# Mutating an antibody against a HAD hydrolase-like protein

The starting design is an antibody Fv directed at a largely helical patch on a HAD hydrolase-like protein from Ignavibacteriota.

Target: MKEIKVIVFDLGNVLIPFDFEKIKTALNKIDMGMGDHYAQIFEKNKEYFKNFEKGKIIESDFISQNLKWLDNKFDGEKFCEIFSDMFELNEKTISLLPRLKKYYRLILLSNTNSIHKKFGWEKYEFLCYFEKLILSHEVGALKPEKEIYNAVMDFTRESATSHLFIDDIYDYAAAAKKLGWDAIHFKNYEMLVDELKDRNIFVNI

Starting design: VH: EVQLLESGGGLVQPGGSLRLSCAASGFSLKGYVLNWVRQAPGKGLEWVSSIEDITDDIYYADSVKGRFTISRDNSKNTLYLQMNSLRAEDTAVYYCAGQHLVYIRHVWGQGTTVTVSS VL: DIQMTQSPSSLSASVGDRVTITCRSSQRVSNSLNWYQQKPGKAPKLLIFVASNLRSGVPSRFRGSGSETDFTLTISGLQPEDSATYYCQQDFSAPITFGGGTKVEIK

Folding the sequences together gives this model.
Amino acid sequence: MKEIKVIVFDLGNVLIPFDFEKIKTALNKIDMGMGDHYAQIFEKNKEYFKNFEKGKIIESDFISQNLKWLDNKFDGEKFCEIFSDMFELNEKTISLLPRLKKYYRLILLSNTNSIHKKFGWEKYEFLCYFEKLILSHEVGALKPEKEIYNAVMDFTRESATSHLFIDDIYDYAAAAKKLGWDAIHFKNYEMLVDELKDRNIFVNI
Amino acid sequence: EVQLLESGGGLVQPGGSLRLSCAASGFSLKGYVLNWVRQAPGKGLEWVSSIEDITDDIYYADSVKGRFTISRDNSKNTLYLQMNSLRAEDTAVYYCAGQHLVYIRHVWGQGTTVTVSS
Amino acid sequence: DIQMTQSPSSLSASVGDRVTITCRSSQRVSNSLNWYQQKPGKAPKLLIFVASNLRSGVPSRFRGSGSETDFTLTISGLQPEDSATYYCQQDFSAPITFGGGTKVEIK
């Protein structure tokens, strides 16, 4: 019987919900309609933004391109601040981390980028509960590509069946299962606690 | 200013009772793991009791089980310790302490003295 | 119950010295180990959490290391204000337990 040794958490919408409306609101305050314009740019250029998450676009080029799209109305530092001001804390789910780390290795696995890391979330002290952060822009691959899950296993040196993955996106959880991991399609704290109990994973002090 | 302030200590005879209070100001106790820790004169620190941040699950040291009751009232922003059947060995300074596991915040009060003697 | 054994029970050192305090648990506590400083008549003050993480506002001369059962607090460049008693504390499982303390005195 294989026993879970590693619990792998998604960051966005599992630990730190994000809200693009915060970015739109901040841009609309600078110039009327700018936030709505940026939302259209994002929708039309999804592959470009995915390439930035893969680390395929130099940060300064990404900033310059976005400033051009926004009519060069402000500097790159202001852009990075606005672009990254969209995260909140899922405090209940985060509070499980210090309890789980007593018995399990904790790994973070995230599709993210260098700007969101630096200006958005790397300041959060709860990151101290993770043994390793596996980030798409550092690996050069995204979930659900097998390469980013392999990067986790290369670090842990544990069998696939020893990994439990928690992600709010069904396809990302399903991709982990194809590799022999267990996975939970995260919906909320209460569901996660129930799913952990079903696996005899307890979250007490 | 963020502060925990203990009260309710005093001199009591063996077999007596006291209720300690720990009032928080400048922050909310909601979401904190809360602890009572005591220190007998000239001795080290001894954990007494805890109440968890979300589930409100409660734990006691063996030396106080059945005699002490921890409770939290978030509407009053106050932690309590009801101490019954007090013994001489319960003589100590009692600290309340809070820990927020998400923001990694630690707050300690300055303590209240309990003396159990005849 | 998890027993925490601190060593030494006391030490005396000069300003500028490097001081090492050890803490050993009777059972595995992973990284669930905190270090506290206590001055006479004062409440304990958290220095180090999760074995090695320095609390904001604590001088960088304090360093925590170790995992599992063996932990170390190091003070590099001892200062007069570091005269205090130091406690390790596990929060791996209830009952939560403290080490016996290490009294650090300045020569």

Heavy-chain CDR-H3 lies against target residues including Glu91, Ile94, Pro98 and Tyr129, while CDR-H2 reaches target Arg99. The light chain meets target Lys101, Lys102, Tyr103 and Cys128. Numbering is sequential along each chain.

All structures and binding changes here are computed, and none is confirmed by measurement. Each round mutates the incumbent, the best design so far, and is compared with it.

## Round 1

Q: Heavy-chain Glu52 salt-bridges target Arg99 and hydrogen-bonds to the backbone of target Ile205. Light-chain Asn53 grazes target Cys128. Do Glu52→Tyr and Asn53→Phe damage the interface?

A: Yes, predicted binding suffers greatly. No reliable pose emerges. Losing the charge pair may matter, but either aromatic ring could be responsible.

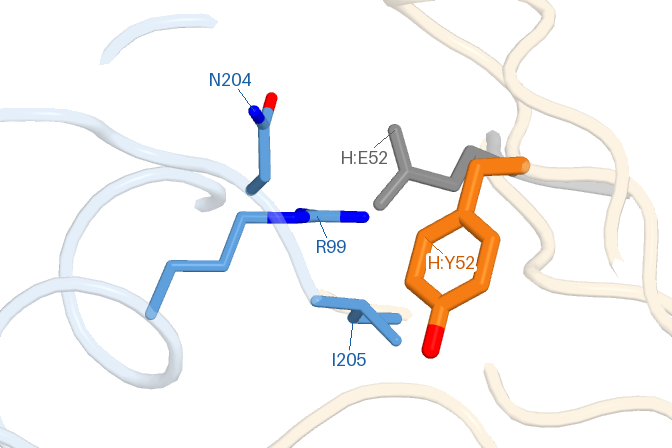
Heavy-chain Glu52→Tyr, overlaid on the earlier pose near target Arg99 and Ile205, with the old side chain gray, the new one orange and target residues blue. Only one of the repeated predictions is pictured each time, with dashes for its possible hydrogen bonds; only those that persist from model to model count as bonds in the text.

## Round 2

Q: Heavy-chain Asp57 brushes target Asn204, and light-chain Asn53 brushes target Cys128. Sort Asp57→Leu with Asn53→Ser: stronger binder, weaker binder, or no change?

A: A much weaker binder, as modelled. Leu57 packs against Asn204 and Ser53 still skims Cys128, but heavy-chain Asp53 loses its salt bridge to target Arg99, possibly outweighing the new packing.

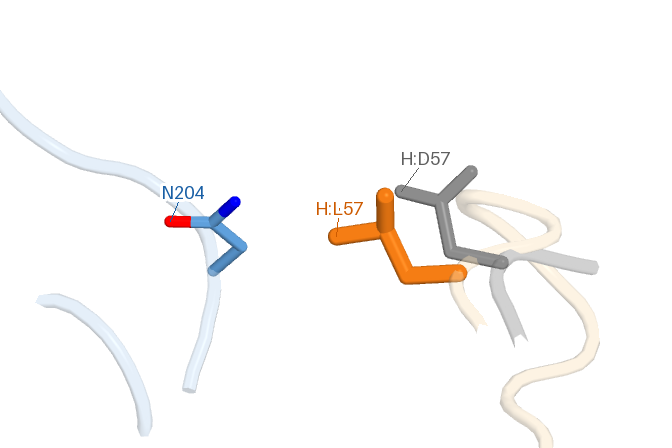
Heavy-chain Asp57→Leu beside target Asn204.

## Round 3

Q: Light-chain Ser32 makes slight contact with target Lys101 and Lys102. Is Ser32→Asp beneficial, detrimental, or neutral?

A: Beneficial, by prediction, and this becomes the incumbent. Asp32 salt-bridges both lysines. Placing a negative charge between two positive ones apparently outweighs the lost packing of light-chain Val50 against Lys101.

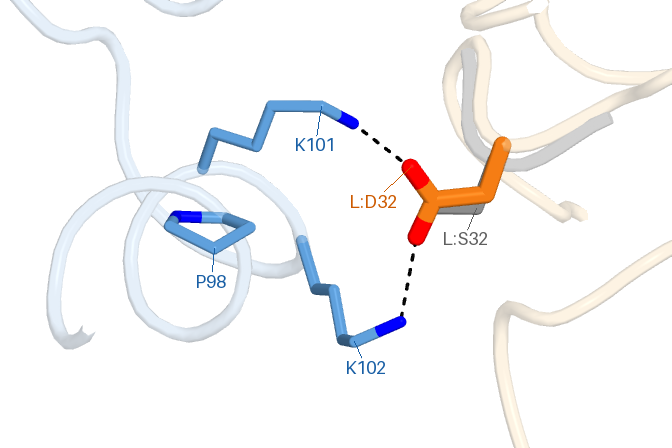
Light-chain Ser32→Asp with target Lys101 and Lys102.

## Round 4

Q: Heavy-chain Asp53 salt-bridges target Arg99. Light-chain Phe92 packs against target Lys102 and Tyr103, and its backbone hydrogen-bonds to Lys102. Do Asp53→Gly and Phe92→Val harm the interface?

A: Yes, computed binding falls sharply. Gly53 makes no lasting contact, Val92 only grazes Lys102, and light-chain Arg28 loses its hydrogen bond to the Lys102 backbone. Both truncations plausibly contribute.

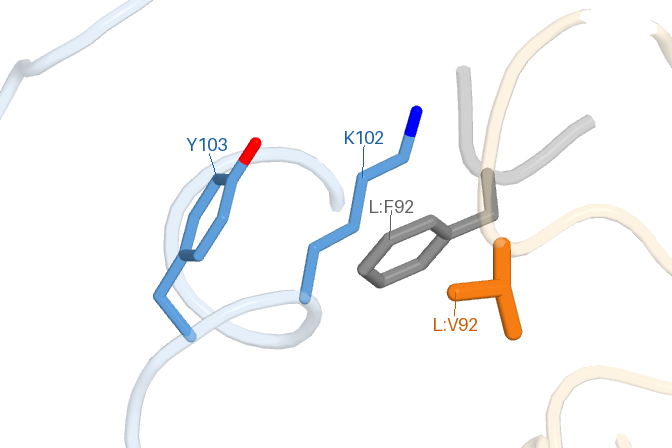
Light-chain Phe92→Val with target Lys102 and Tyr103.

## Round 5

Q: Light-chain Val50 now skims target Lys101, Cys128 and Tyr129, while light-chain Phe92 rests on target Lys102 and Tyr103. Do Val50→Ile and Phe92→Leu give a stronger binder, a weaker one, or no change?

A: A weaker predicted binder. Ile50 packs against Cys128 and Tyr129, and heavy-chain Tyr59 reaches target Ile205. However, Leu92 gives up Tyr103, and light-chain Arg28 and Asp32 lose their bonds to Lys102. These losses seem to dominate.

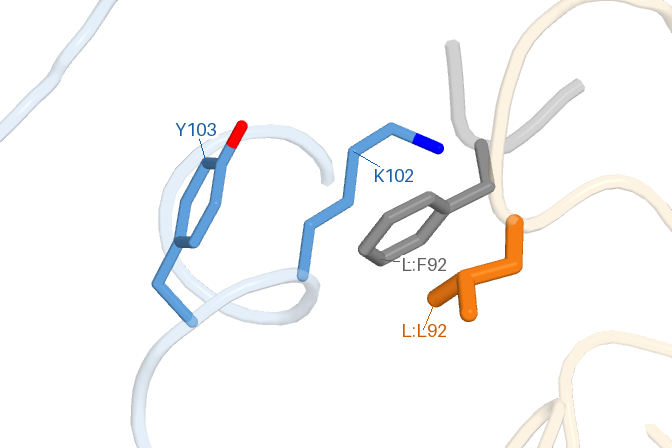
Light-chain Phe92→Leu with target Lys102 and Tyr103.

## Round 6

Q: Neither heavy-chain Val33 nor light-chain Ser93 consistently touches the target. Label Val33→Leu with Ser93→His: beneficial, detrimental, or neutral?

A: Detrimental in the model. Leu33 still makes no steady contact, and His93 merely brushes target Tyr103. The contacts do not explain the decline.

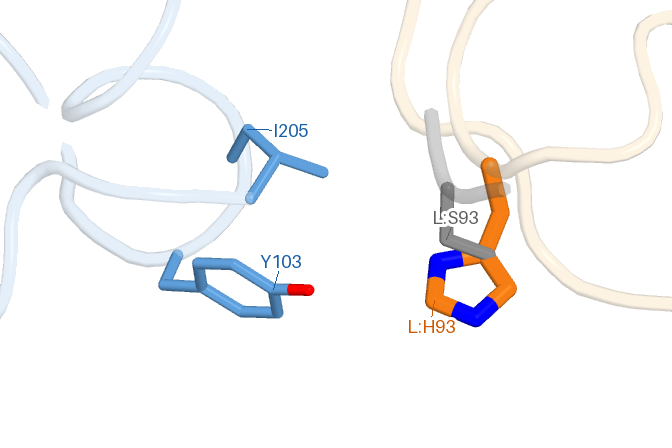
Light-chain Ser93→His near target Tyr103 and Ile205.

## Round 7

Q: Light-chain Phe92 lies against target Lys102 and Tyr103. Does Phe92→Trp damage the interface?

A: Yes, binding is expected to suffer badly. Trp92 keeps its Lys102 contacts, and heavy-chain Thr55 gains packing on target Ile205, but the Tyr103 packing and light-chain Arg28's hydrogen bond disappear. Aromaticity alone seems insufficient, so shape probably matters.

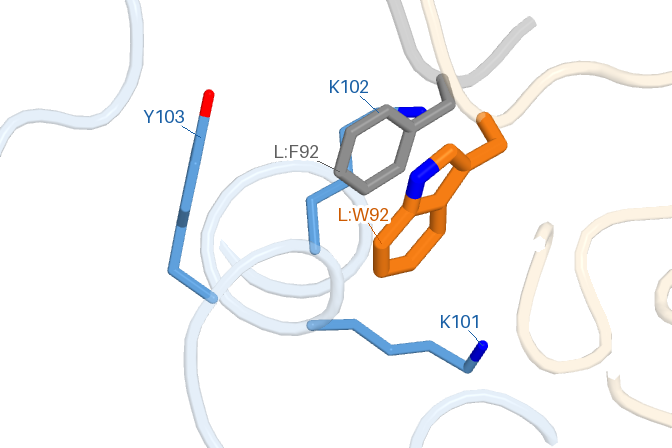
Light-chain Phe92→Trp with target Lys101, Lys102 and Tyr103.

## Round 8

Q: Sort light-chain Phe92→Leu, made alone at that same contact with target Lys102 and Tyr103: stronger binder, weaker binder, or no change?

A: Much weaker, by prediction. Leu92 holds Lys102 but misses Tyr103, and light-chain Asp32 loses its Lys102 salt bridge. Leucine probably cannot cover the surface the flat ring does. Round 5's smaller decline suggests that light-chain Ile50 partly compensates.

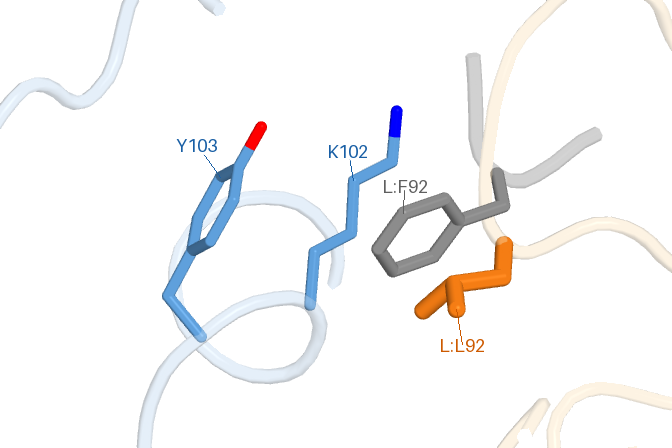
Light-chain Phe92→Leu beside target Lys102 and Tyr103.

## Round 9

Q: Heavy-chain Asp57 grazes target Asn204, and light-chain Asp32 bridges target Lys101 and Lys102. Are Asp57→Ser and Asp32→Ser together beneficial, detrimental, or neutral?

A: Strongly detrimental, as computed. Ser57 still grazes Asn204 and heavy-chain Tyr59 gains packing on target Ile205, but Ser32 offers only a hydrogen bond to Lys101. Heavy-chain Asp53 also loses its bridge to target Arg99. Lost charge pairing is the likely cost.

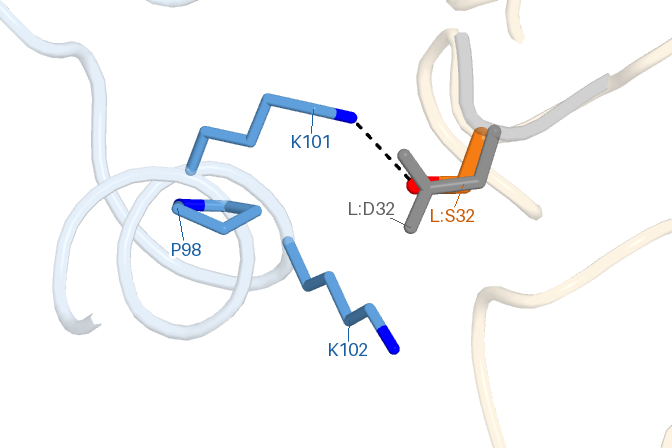
Light-chain Asp32→Ser with target Lys101 and Lys102.

## Round 10

Q: Heavy-chain Val102 nestles against target Glu91, Ile94 and Ser95, while light-chain Asp32 pairs with target Lys101 and Lys102. Do Val102→Trp and Asp32→Gln hurt the interface?

A: Yes, predicted binding drops steeply, and the model cannot place the antibody with confidence. Tryptophan may overfill the site and glutamine lacks the charge, but their effects cannot be separated.

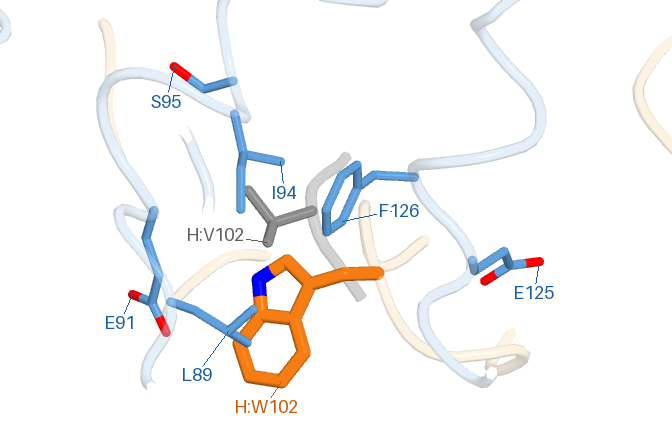
Heavy-chain Val102→Trp among target Glu91, Ile94 and Ser95.

## Round 11

Q: Light-chain Asn31 hydrogen-bonds to target Lys101, and light-chain Asp32 salt-bridges target Lys101 and Lys102. Sort Asn31→Glu with Asp32→Tyr: stronger, weaker, or no change?

A: A far weaker binder in the model. Glu31 salt-bridges and packs against Lys101. Tyr32 packs against both lysines and target Pro98, hydrogen-bonding to the proline's backbone. Yet light-chain Asp91 loses its backbone bond to Lys102, and heavy-chain Asp53 its bridge to target Arg99. The relocated charge and added bulk apparently cannot replace Asp32.

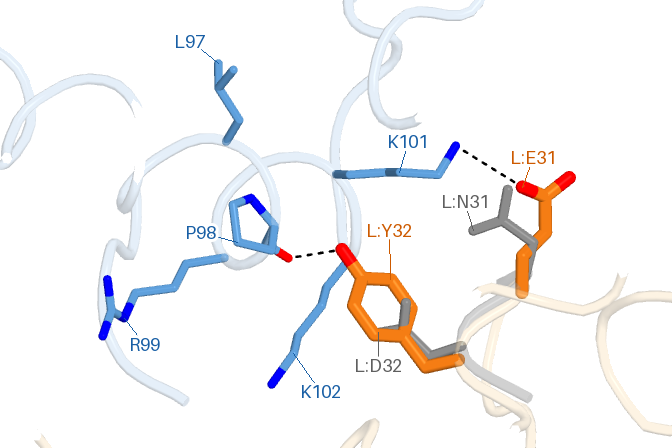
Light-chain Asn31→Glu and Asp32→Tyr with target Pro98, Lys101 and Lys102.

## Round 12

Q: Heavy-chain Ser28 has no steady target contact, and heavy-chain Ile104 packs against target Glu125 and Tyr129. Label Ser28→Thr with Ile104→Leu: beneficial, detrimental, or neutral?

A: Predicted to be beneficial, so both mutations join the incumbent. Thr28 remains out of contact and Leu104 keeps the same partners. Leucine's branching may fit better, but the contacts reveal no cause and neither mutation is tested alone.

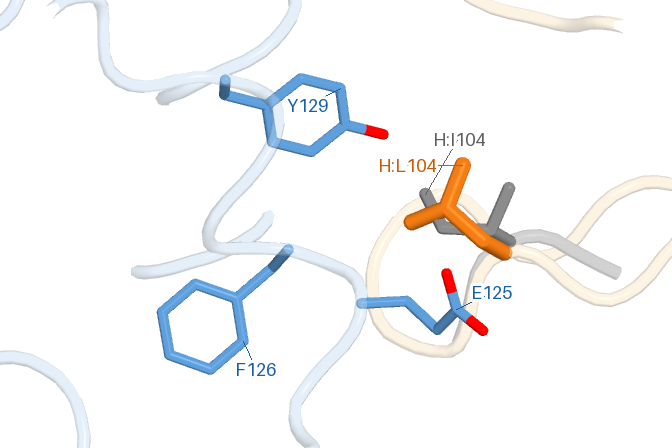
Heavy-chain Ile104→Leu with target Glu125, Phe126 and Tyr129.

## Round 13

Q: Heavy-chain Ile54 now only brushes target Ser95 and Tyr189, and heavy-chain Gln99 makes no lasting contact. Do Ile54→Leu and Gln99→Val damage the interface?

A: No, predicted binding benefits, and both are carried forward. Leu54 packs against Ser95, and light-chain Val50 settles onto target Cys128. Closer packing may explain the gain, although Val99, still out of contact, could help indirectly.

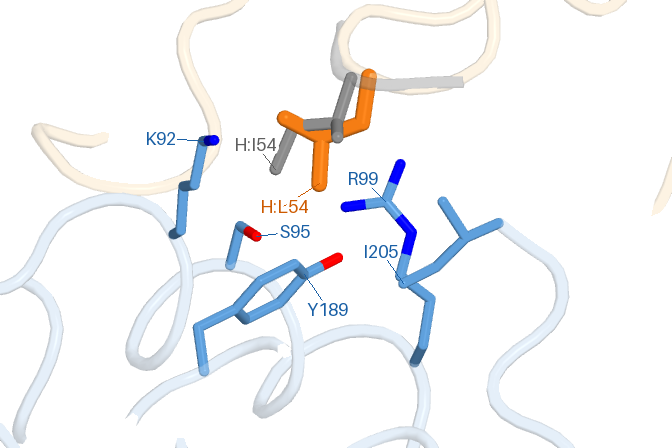
Heavy-chain Ile54→Leu near target Ser95 and Tyr189.

## Round 14

Q: Heavy-chain Val102 sits against target Glu91, Ile94 and Ser95. Does Val102→Thr give a stronger binder, a weaker one, or no change?

A: A much weaker one, as computed. Thr102 hydrogen-bonds to the Glu91 backbone and still packs against Glu91 and Ile94, but no longer Ser95. Since the two side chains are similar in size, burying a polar hydroxyl beside Ile94 is probably costly.

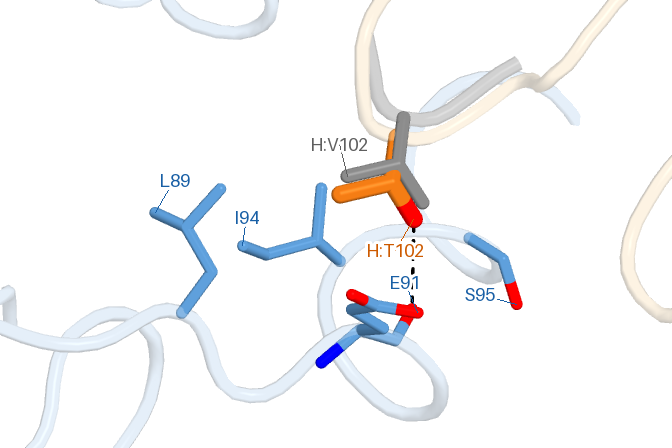
Heavy-chain Val102→Thr with target Glu91, Ile94 and Ser95.

## Round 15

Q: Light-chain Phe92 packs against target Lys102 and Tyr103. Is Phe92→Glu beneficial, detrimental, or neutral?

A: Highly detrimental, by prediction. Glu92 keeps only the backbone hydrogen bond to Lys102, forming no salt bridge, and light-chain Arg28 loses its hydrogen bond. This position seems to need packing more than charge.

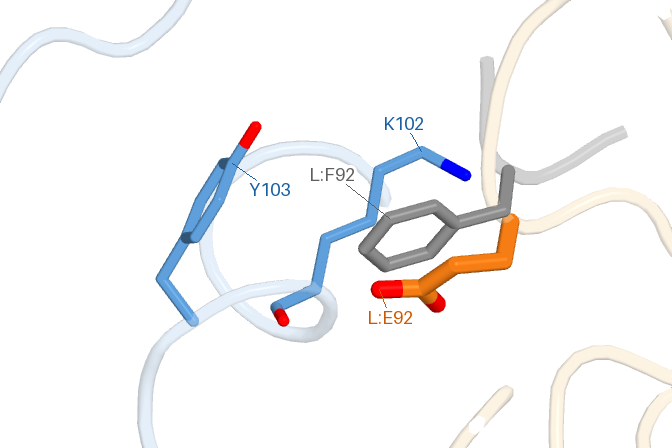
Light-chain Phe92→Glu with target Lys102 and Tyr103.

## The resulting design

The best design comes from round 13 and combines light-chain Ser32→Asp with heavy-chain Ser28→Thr, Ile54→Leu, Gln99→Val and Ile104→Leu. It is predicted to bind far better than the start, with a confidently modelled interface.

Final design: VH: EVQLLESGGGLVQPGGSLRLSCAASGFTLKGYVLNWVRQAPGKGLEWVSSIEDLTDDIYYADSVKGRFTISRDNSKNTLYLQMNSLRAEDTAVYYCAGVHLVYLRHVWGQGTTVTVSS VL: DIQMTQSPSSLSASVGDRVTITCRSSQRVSNDLNWYQQKPGKAPKLLIFVASNLRSGVPSRFRGSGSETDFTLTISGLQPEDSATYYCQQDFSAPITFGGGTKVEIK

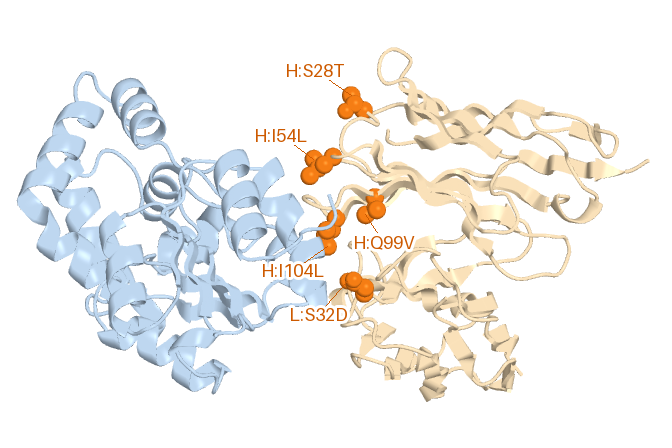
The final complex, with the target pale blue, the binder pale orange and side chains that differ from the start as orange spheres.

## What this target wants

The predictions favor acidic side chains facing the target's basic residues: light-chain Asp32 at Lys101 and Lys102, and heavy-chain Glu52 and Asp53 at Arg99. Light-chain position 92 favors phenylalanine, the only residue tried there that packs against both target Lys102 and Tyr103.

Along the helices, the models favor compact, nonpolar heavy-chain residues: Val102 against target Ile94, Leu54 against target Ser95 and Leu104 against target Tyr129, though each leucine arrives with a second mutation. Heavy-chain Leu101 and Tyr103, never varied, add contacts with target Pro98 and Glu91 respectively.

The predictions argue against removing the interface acids, replacing light-chain Phe92, or making heavy-chain position 102 polar or, less certainly, bulky. They also discourage trading an established salt bridge for extra packing.